The target was a Fic family protein from Lactococcus: MLKAIQFASKQEKLSVEIFKEINAQMDSGKLGQPEYPVRLRQNVEISVGDYISPVTVTEAMVQREIDSVVHTDIASGWELYAKLAKLQAFDNGNKRTALIAANLLTGALNKSINKYLIIPTDFRRSQFDTSLIYYYVAYEWDDHLPWDDHLPNVEESLQLFGKFVTEISLSQK

The starting design was an 81-residue minibinder: SAVEDFFKEIEENEEDLTTQIAAITVLISLILMDEYEETEEDLKIILKAVEKLLKKYPDSESLKKLRKHLKESIEEIKRKQ

In silico complex, binder last:
Amino acid sequence: MLKAIQFASKQEKLSVEIFKEINAQMDSGKLGQPEYPVRLRQNVEISVGDYISPVTVTEAMVQREIDSVVHTDIASGWELYAKLAKLQAFDNGNKRTALIAANLLTGALNKSINKYLIIPTDFRRSQFDTSLIYYYVAYEWDDHLPWDDHLPNVEESLQLFGKFVTEISLSQK
Amino acid sequence: SAVEDFFKEIEENEEDLTTQIAAITVLISLILMDEYEETEEDLKIILKAVEKLLKKYPDSESLKKLRKHLKESIEEIKRKQ
Repeated sequence: MLKAIQFASKQEKLSVEIFKEINAQMDSGKLGQPEYPVRLRQNVEISVGDYISPVTVTEAMVQREIDSVVHTDIASGWELYAKLAKLQAFDNGNKRTALIAANLLTGALNKSINKYLIIPTDFRRSQFDTSLIYYYVAYEWDDHLPWDDHLPNVEESLQLFGKFVTEISLSQK
Repeated sequence: SAVEDFFKEIEENEEDLTTQIAAITVLISLILMDEYEETEEDLKIILKAVEKLLKKYPDSESLKKLRKHLKESIEEIKRKQ
């Protein structure tokens, strides 16, 4: 946990290679040591409620999500968090790795910029968790519920998550 | 503990306040993501460290917000027990 934070704080820019190393330092295995080489998940799906992850995650898929977020404001940081957490690139520590990566994106960890992404407490935590799951399953709603033409798609659900979490996080400031 | 080792390394590295606040913020969030039996104890260790920093930097709004967040988190965990 600590080594992953220290590693990320020394990096200039997020990349798939840096994302993998953050996870390696986070997921130290049974002996508290990183396991190398860092493998992206292959031929195994992960389920989070009704959401089912890609069966295999490639470096190109991870880098595409990283490259898709070009702004460094708090809302964009939370969008990157949601994208990387949903991808489920690793067997373990996906949310933790995504949070460190998002705080690197905003400049909080490496550039001393006051744009911290912090997990909310109390009922706001429940709203945060629910909003994230809604983003995870949004695509399946569009495919499986044709009677509801106004359900947000994946991109709309991501934007709604980012705005909602930013409002919650501001109330904790 | 891992949390105690975290603060030892921060002191050894002589990080500036803004970097310390960022690292502490991420640490708190990582602990809250997957609550475990020692979560309350670890949050109390972090709270003591933030209060120590507040003695050095009494006007830091970020440290005041972290202290409030930690106290709320500790109280929430106590209610669950």

The site combined a largely hydrophobic helical surface on the target (including Leu2, Ile5, Leu99 and Ile100, bordered by Lys95 and Arg96) with a loop running through Ser112, Tyr116, Ile118 and Ile119. The binder laid helix 2 across both, with helices 1 and 4 making contacts on the flanks. All structures and effects on binding described here were computed, and none was measured.

## M33E

M33E was predicted to destabilize the complex severely. The binder's Met33 had nestled among target residues Tyr81, Lys95, Arg96, Leu99 and Ile119, and with glutamate there no reliable binding mode emerged. Burying a carboxylate probably cost more than the nearby positive charges could repay.

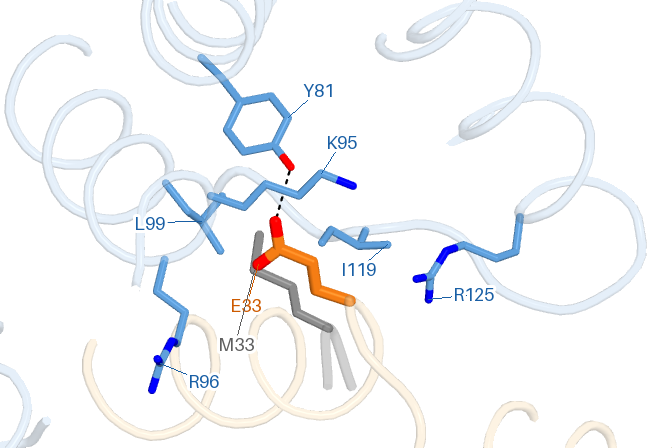
M33E near target Tyr81, Lys95, Arg96, Leu99 and Ile119, with the old side chain gray, the new one orange and target residues blue. Dashes in these pictures mark polar contacts in a single prediction; only those that persist from model to model count as bonds in the text.

## T19E + D34Q

This pair was predicted to be strongly deleterious. The binder's Thr19 had hydrogen-bonded to target Ser112, whereas glutamate found no lasting partner. Binder Asp34 had formed a salt bridge with target Arg96, which the neutral glutamine only grazed. Either loss could have been responsible.

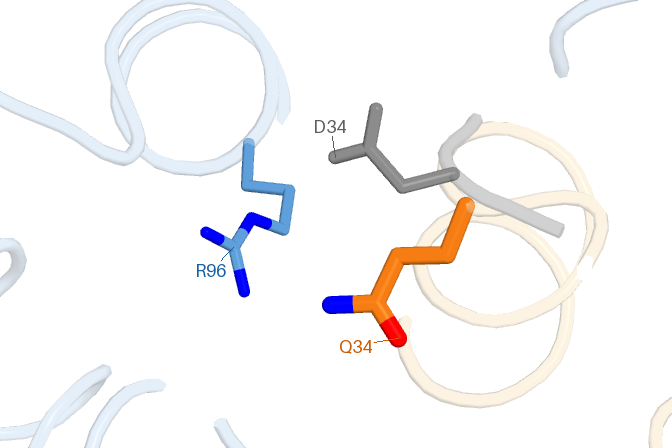
D34Q beside target Arg96.

## L27P

L27P was predicted to impair binding greatly, leaving the binder's placement uncertain. Its Leu27 had made only glancing contact with target Met1 and Ile5, so lost packing seemed an unlikely cause. Proline lacks a backbone amide hydrogen and probably distorted helix 2.

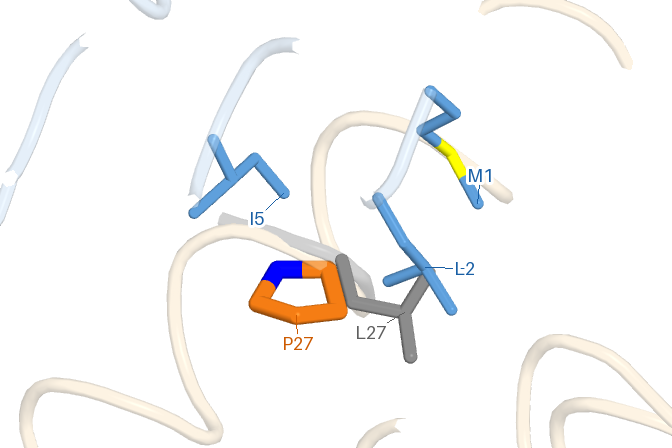
L27P near target Met1, Leu2 and Ile5.

## S29I

With S29I, predicted binding weakened drastically. The binder's Ser29 had rested against target Ile119 and hydrogen-bonded to its backbone, but the mutant could not be positioned with confidence. Isoleucine has no hydroxyl, and its branched side chain was probably too bulky so close to the target's main chain.

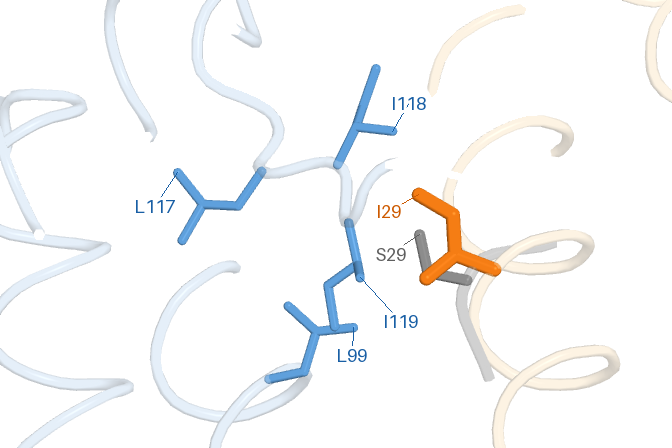
S29I among target Leu99, Leu117, Ile118 and Ile119.

## H69Y + E76L

These replacements were predicted to be neutral together, and were not retained. Like the histidine, binder Tyr69 lay against target Ile118 and Thr121 and hydrogen-bonded to the Ile119 backbone. Binder Leu76 removed a negative charge near target Asp122 and reached Thr121. However, the salt bridge from binder Arg79 to target Asp122 disappeared, so gains and losses may have cancelled.

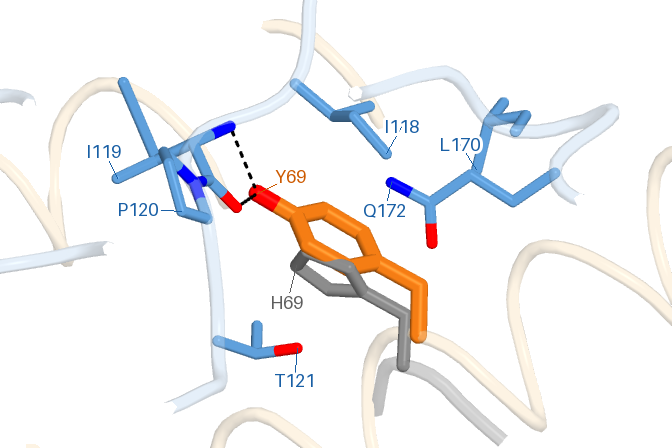
H69Y near target Ile118, Ile119 and Thr121.

## D34R

D34R was predicted to weaken binding sharply. The binder's salt bridge to target Arg96 was gone, and the new arginine merely brushed target Arg125. With Asp34 changed alone, this supported a preference for an acid beside that positively charged patch.

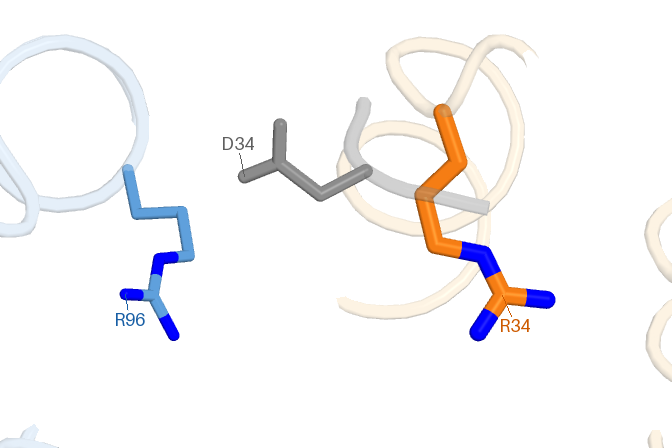
D34R beside target Arg96.

## T25A + I28M

The combination was predicted to stabilize the complex and became the current lead. Binder Ala25 kept the threonine's contacts with target Tyr116 and Ile118, while binder Met28 reached Ile118, which the isoleucine had not consistently done. A small residue beside a long, flexible one may have fitted this loop better, although their contributions were not separated. Binder Asp16 also gained a hydrogen bond to target Ser112.

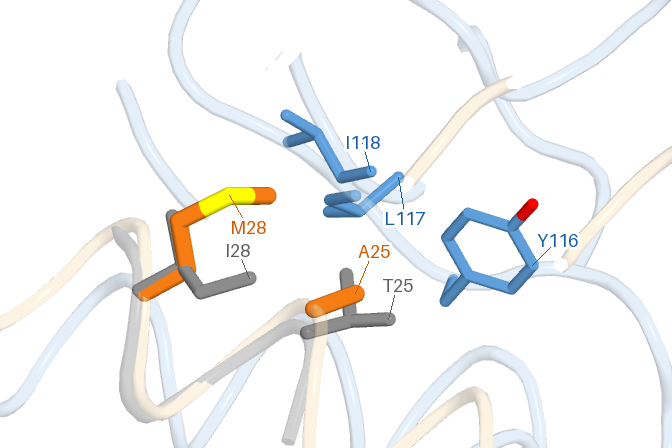
T25A and I28M alongside target Tyr116, Leu117 and Ile118.

## I21L

I21L was predicted to be highly deleterious. The binder's Ile21 had leaned on target Tyr116, and leucine made no persistent contact with the target. The two side chains are isomers, so the position of the branch apparently mattered, though one lost contact hardly explained so large an effect.

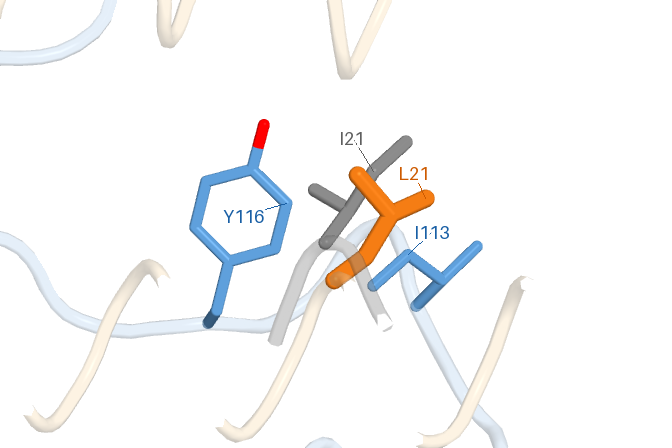
I21L near target Ile113 and Tyr116.

## M33Y + H69F

This mutant was predicted to impair binding. Binder Tyr33 gained target Arg125 but lost Tyr81 and Leu99, suggesting that a rigid ring fitted the pocket less well than methionine. Binder Phe69 kept only target Thr121, giving up Ile118, Leu170 and the hydrogen bond to the Ile119 backbone. Tyrosine had preserved that bond, which phenylalanine's side chain cannot make, but the blame could not be divided between the replacements.

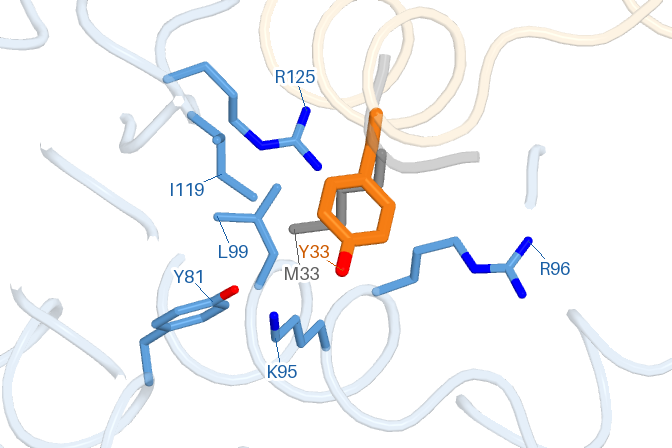
M33Y among target Tyr81, Lys95, Arg96, Leu99, Ile119 and Arg125.

## V26L

V26L was predicted to destabilize the complex. The binder's Val26 had touched target Ile5, Asn103 and Leu109; leucine kept all three and added Leu99 and Ile100. The contacts alone did not explain the result, though the larger side chain may have crowded a space already filled.

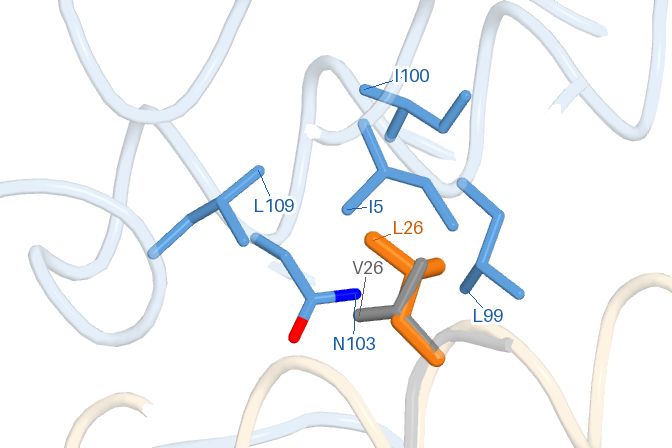
V26L among target Ile5, Leu99, Ile100, Asn103 and Leu109.

## F6L

F6L was predicted to leave binding essentially unchanged, and the current lead stood. Binder Phe6 had covered target Leu2, Ile5 and Gln6, whereas leucine reached only Leu2. The ring's wider footprint on this flank therefore appeared dispensable.

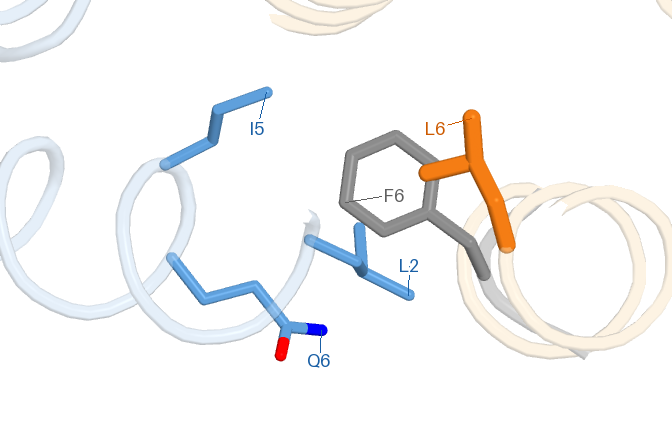
F6L near target Leu2, Ile5 and Gln6.

## A23K

A23K was predicted to strengthen binding and joined the current lead. The binder's Ala23 had scarcely reached target Ile5 and Leu109. Lysine lay along Ile5 and hydrogen-bonded to target Gln6 and Ser9. Its hydrocarbon stem and polar tip seemed well matched to a spot where nonpolar and polar surfaces met.

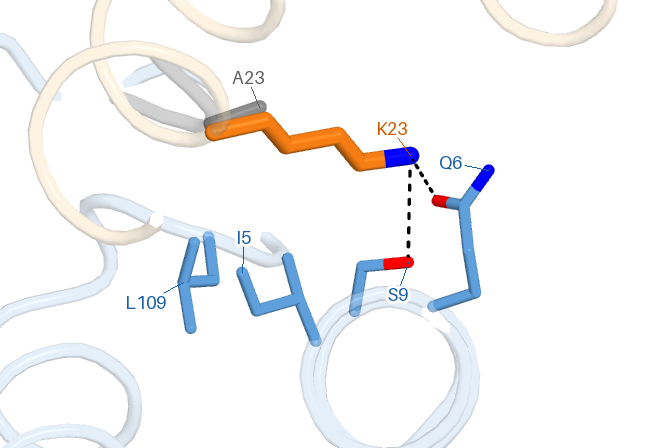
A23K near target Ile5, Gln6, Ser9 and Leu109.

## S62D

S62D was predicted to be beneficial, and it too was carried forward. Ser62, on binder helix 4, had only skimmed target Asn114. Aspartate hydrogen-bonded to both Asn114 and Tyr116 and sat against the tyrosine. Its longer reach and two accepting oxygens probably gave this helix a firmer hold on the target loop.

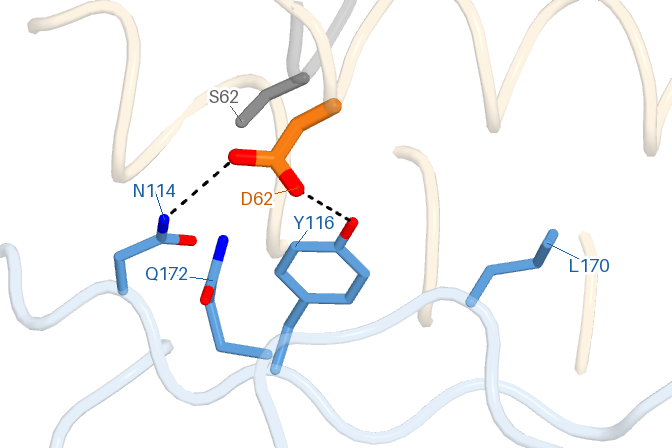
S62D near target Asn114, Tyr116, Leu170 and Gln172.

## F6D + D16H

Together, these replacements were predicted to weaken binding. Binder Asp6 retained only target Leu2, and binder His16 lost the aspartate's hydrogen bond to target Ser112. Leucine at position 6 had shed the same contacts without a predicted penalty, so suspicion fell on the charge beside Leu2 or on the missing hydrogen bonds, which included one from binder Glu9 to target Gln6.

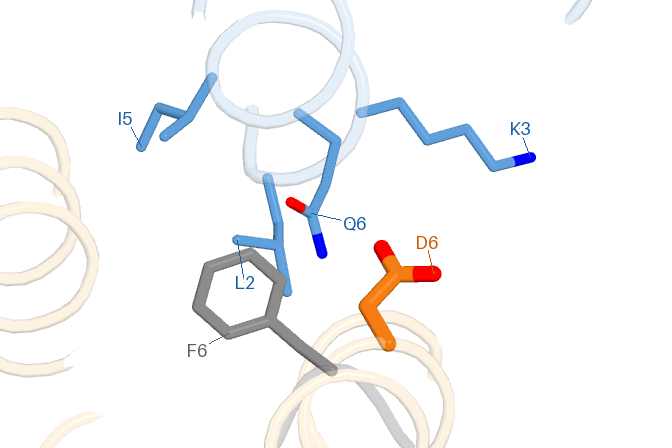
F6D near target Leu2, Lys3, Ile5 and Gln6.

## K23R + L66R

This mutant was predicted to be deleterious. Binder Arg23 kept target Ile5 and Ser9 but traded the lysine's hydrogen bond to Gln6 for packing and a backbone hydrogen bond at Leu109. Binder position 66 stayed peripheral, grazing target Tyr116 instead of Ile118. Binder Ala25 and Met28 both lost target Ile118, hinting at a shift of helix 2 that either arginine might have caused.

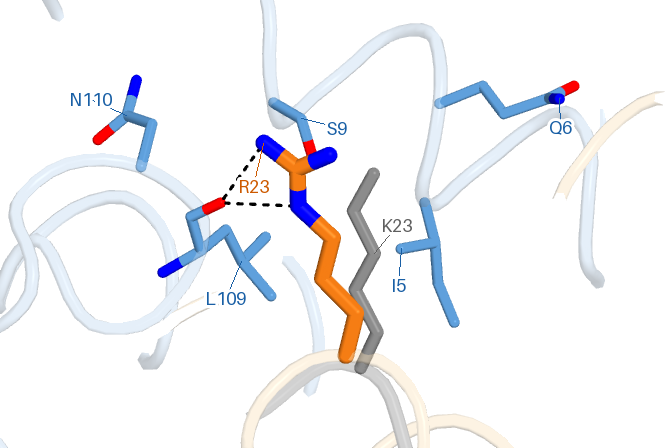
K23R near target Ile5, Gln6, Ser9 and Leu109.

## M28R + M33I

M28R + M33I was predicted to destabilize the complex. Binder Arg28 exchanged methionine's packing against target Ile118 for a hydrogen bond to the Ile119 backbone. Binder Ile33 kept most of its pocket contacts but no longer reached target Tyr81. Both replacements gave up packing by a flexible, nonpolar side chain, and either may have accounted for the decline.

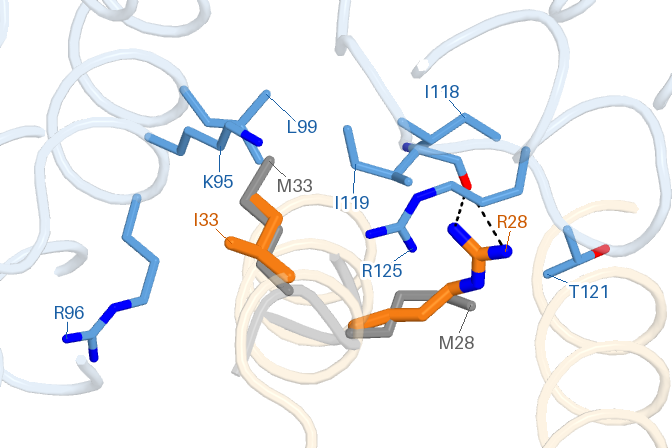
M28R and M33I near target Lys95, Arg96, Leu99, Ile118 and Ile119.

## The resulting design

The best design carried A23K + T25A + I28M + S62D. It was predicted to bind far better than the starting design, with a confidently modelled interface.

Its sequence was: SAVEDFFKEIEENEEDLTTQIAKIAVLMSLILMDEYEETEEDLKIILKAVEKLLKKYPDSEDLKKLRKHLKESIEEIKRKQ

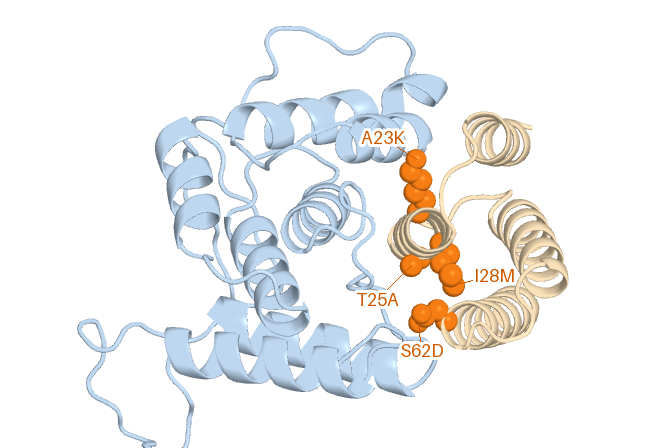
The final complex, with the target pale blue, the binder pale orange and side chains that differ from the start as orange spheres.

## What the target wanted

The predictions favored an unbroken helix 2 with closely fitted side chains. On the binder, that meant isoleucine at 21 against target Tyr116, a compact valine at 26, a small hydroxyl at 29 for the target's Ile119 backbone, and methionine at 33 reaching target Tyr81 and Leu99. Binder Ala25 and Met28 were favored as a pair over target Ile118. Binder Leu30 packed centrally against target Leu99 and Ile100 but was never varied.

Around this core, the predictions favored specific polar partners: binder Asp34 for target Arg96, binder Lys23 for target Gln6 and Ser9, and binder Asp62 for target Asn114 and Tyr116. Binder position 6 tolerated leucine, while position 69 appeared to suit a ring able to hydrogen-bond, although it was never changed alone.

They argued against proline within helix 2, glutamate at binder position 33, a positive charge at 34 and extra bulk at 26 or 29. Even conservative hydrophobic replacements could be costly, and touching more of the target did not by itself improve predicted binding.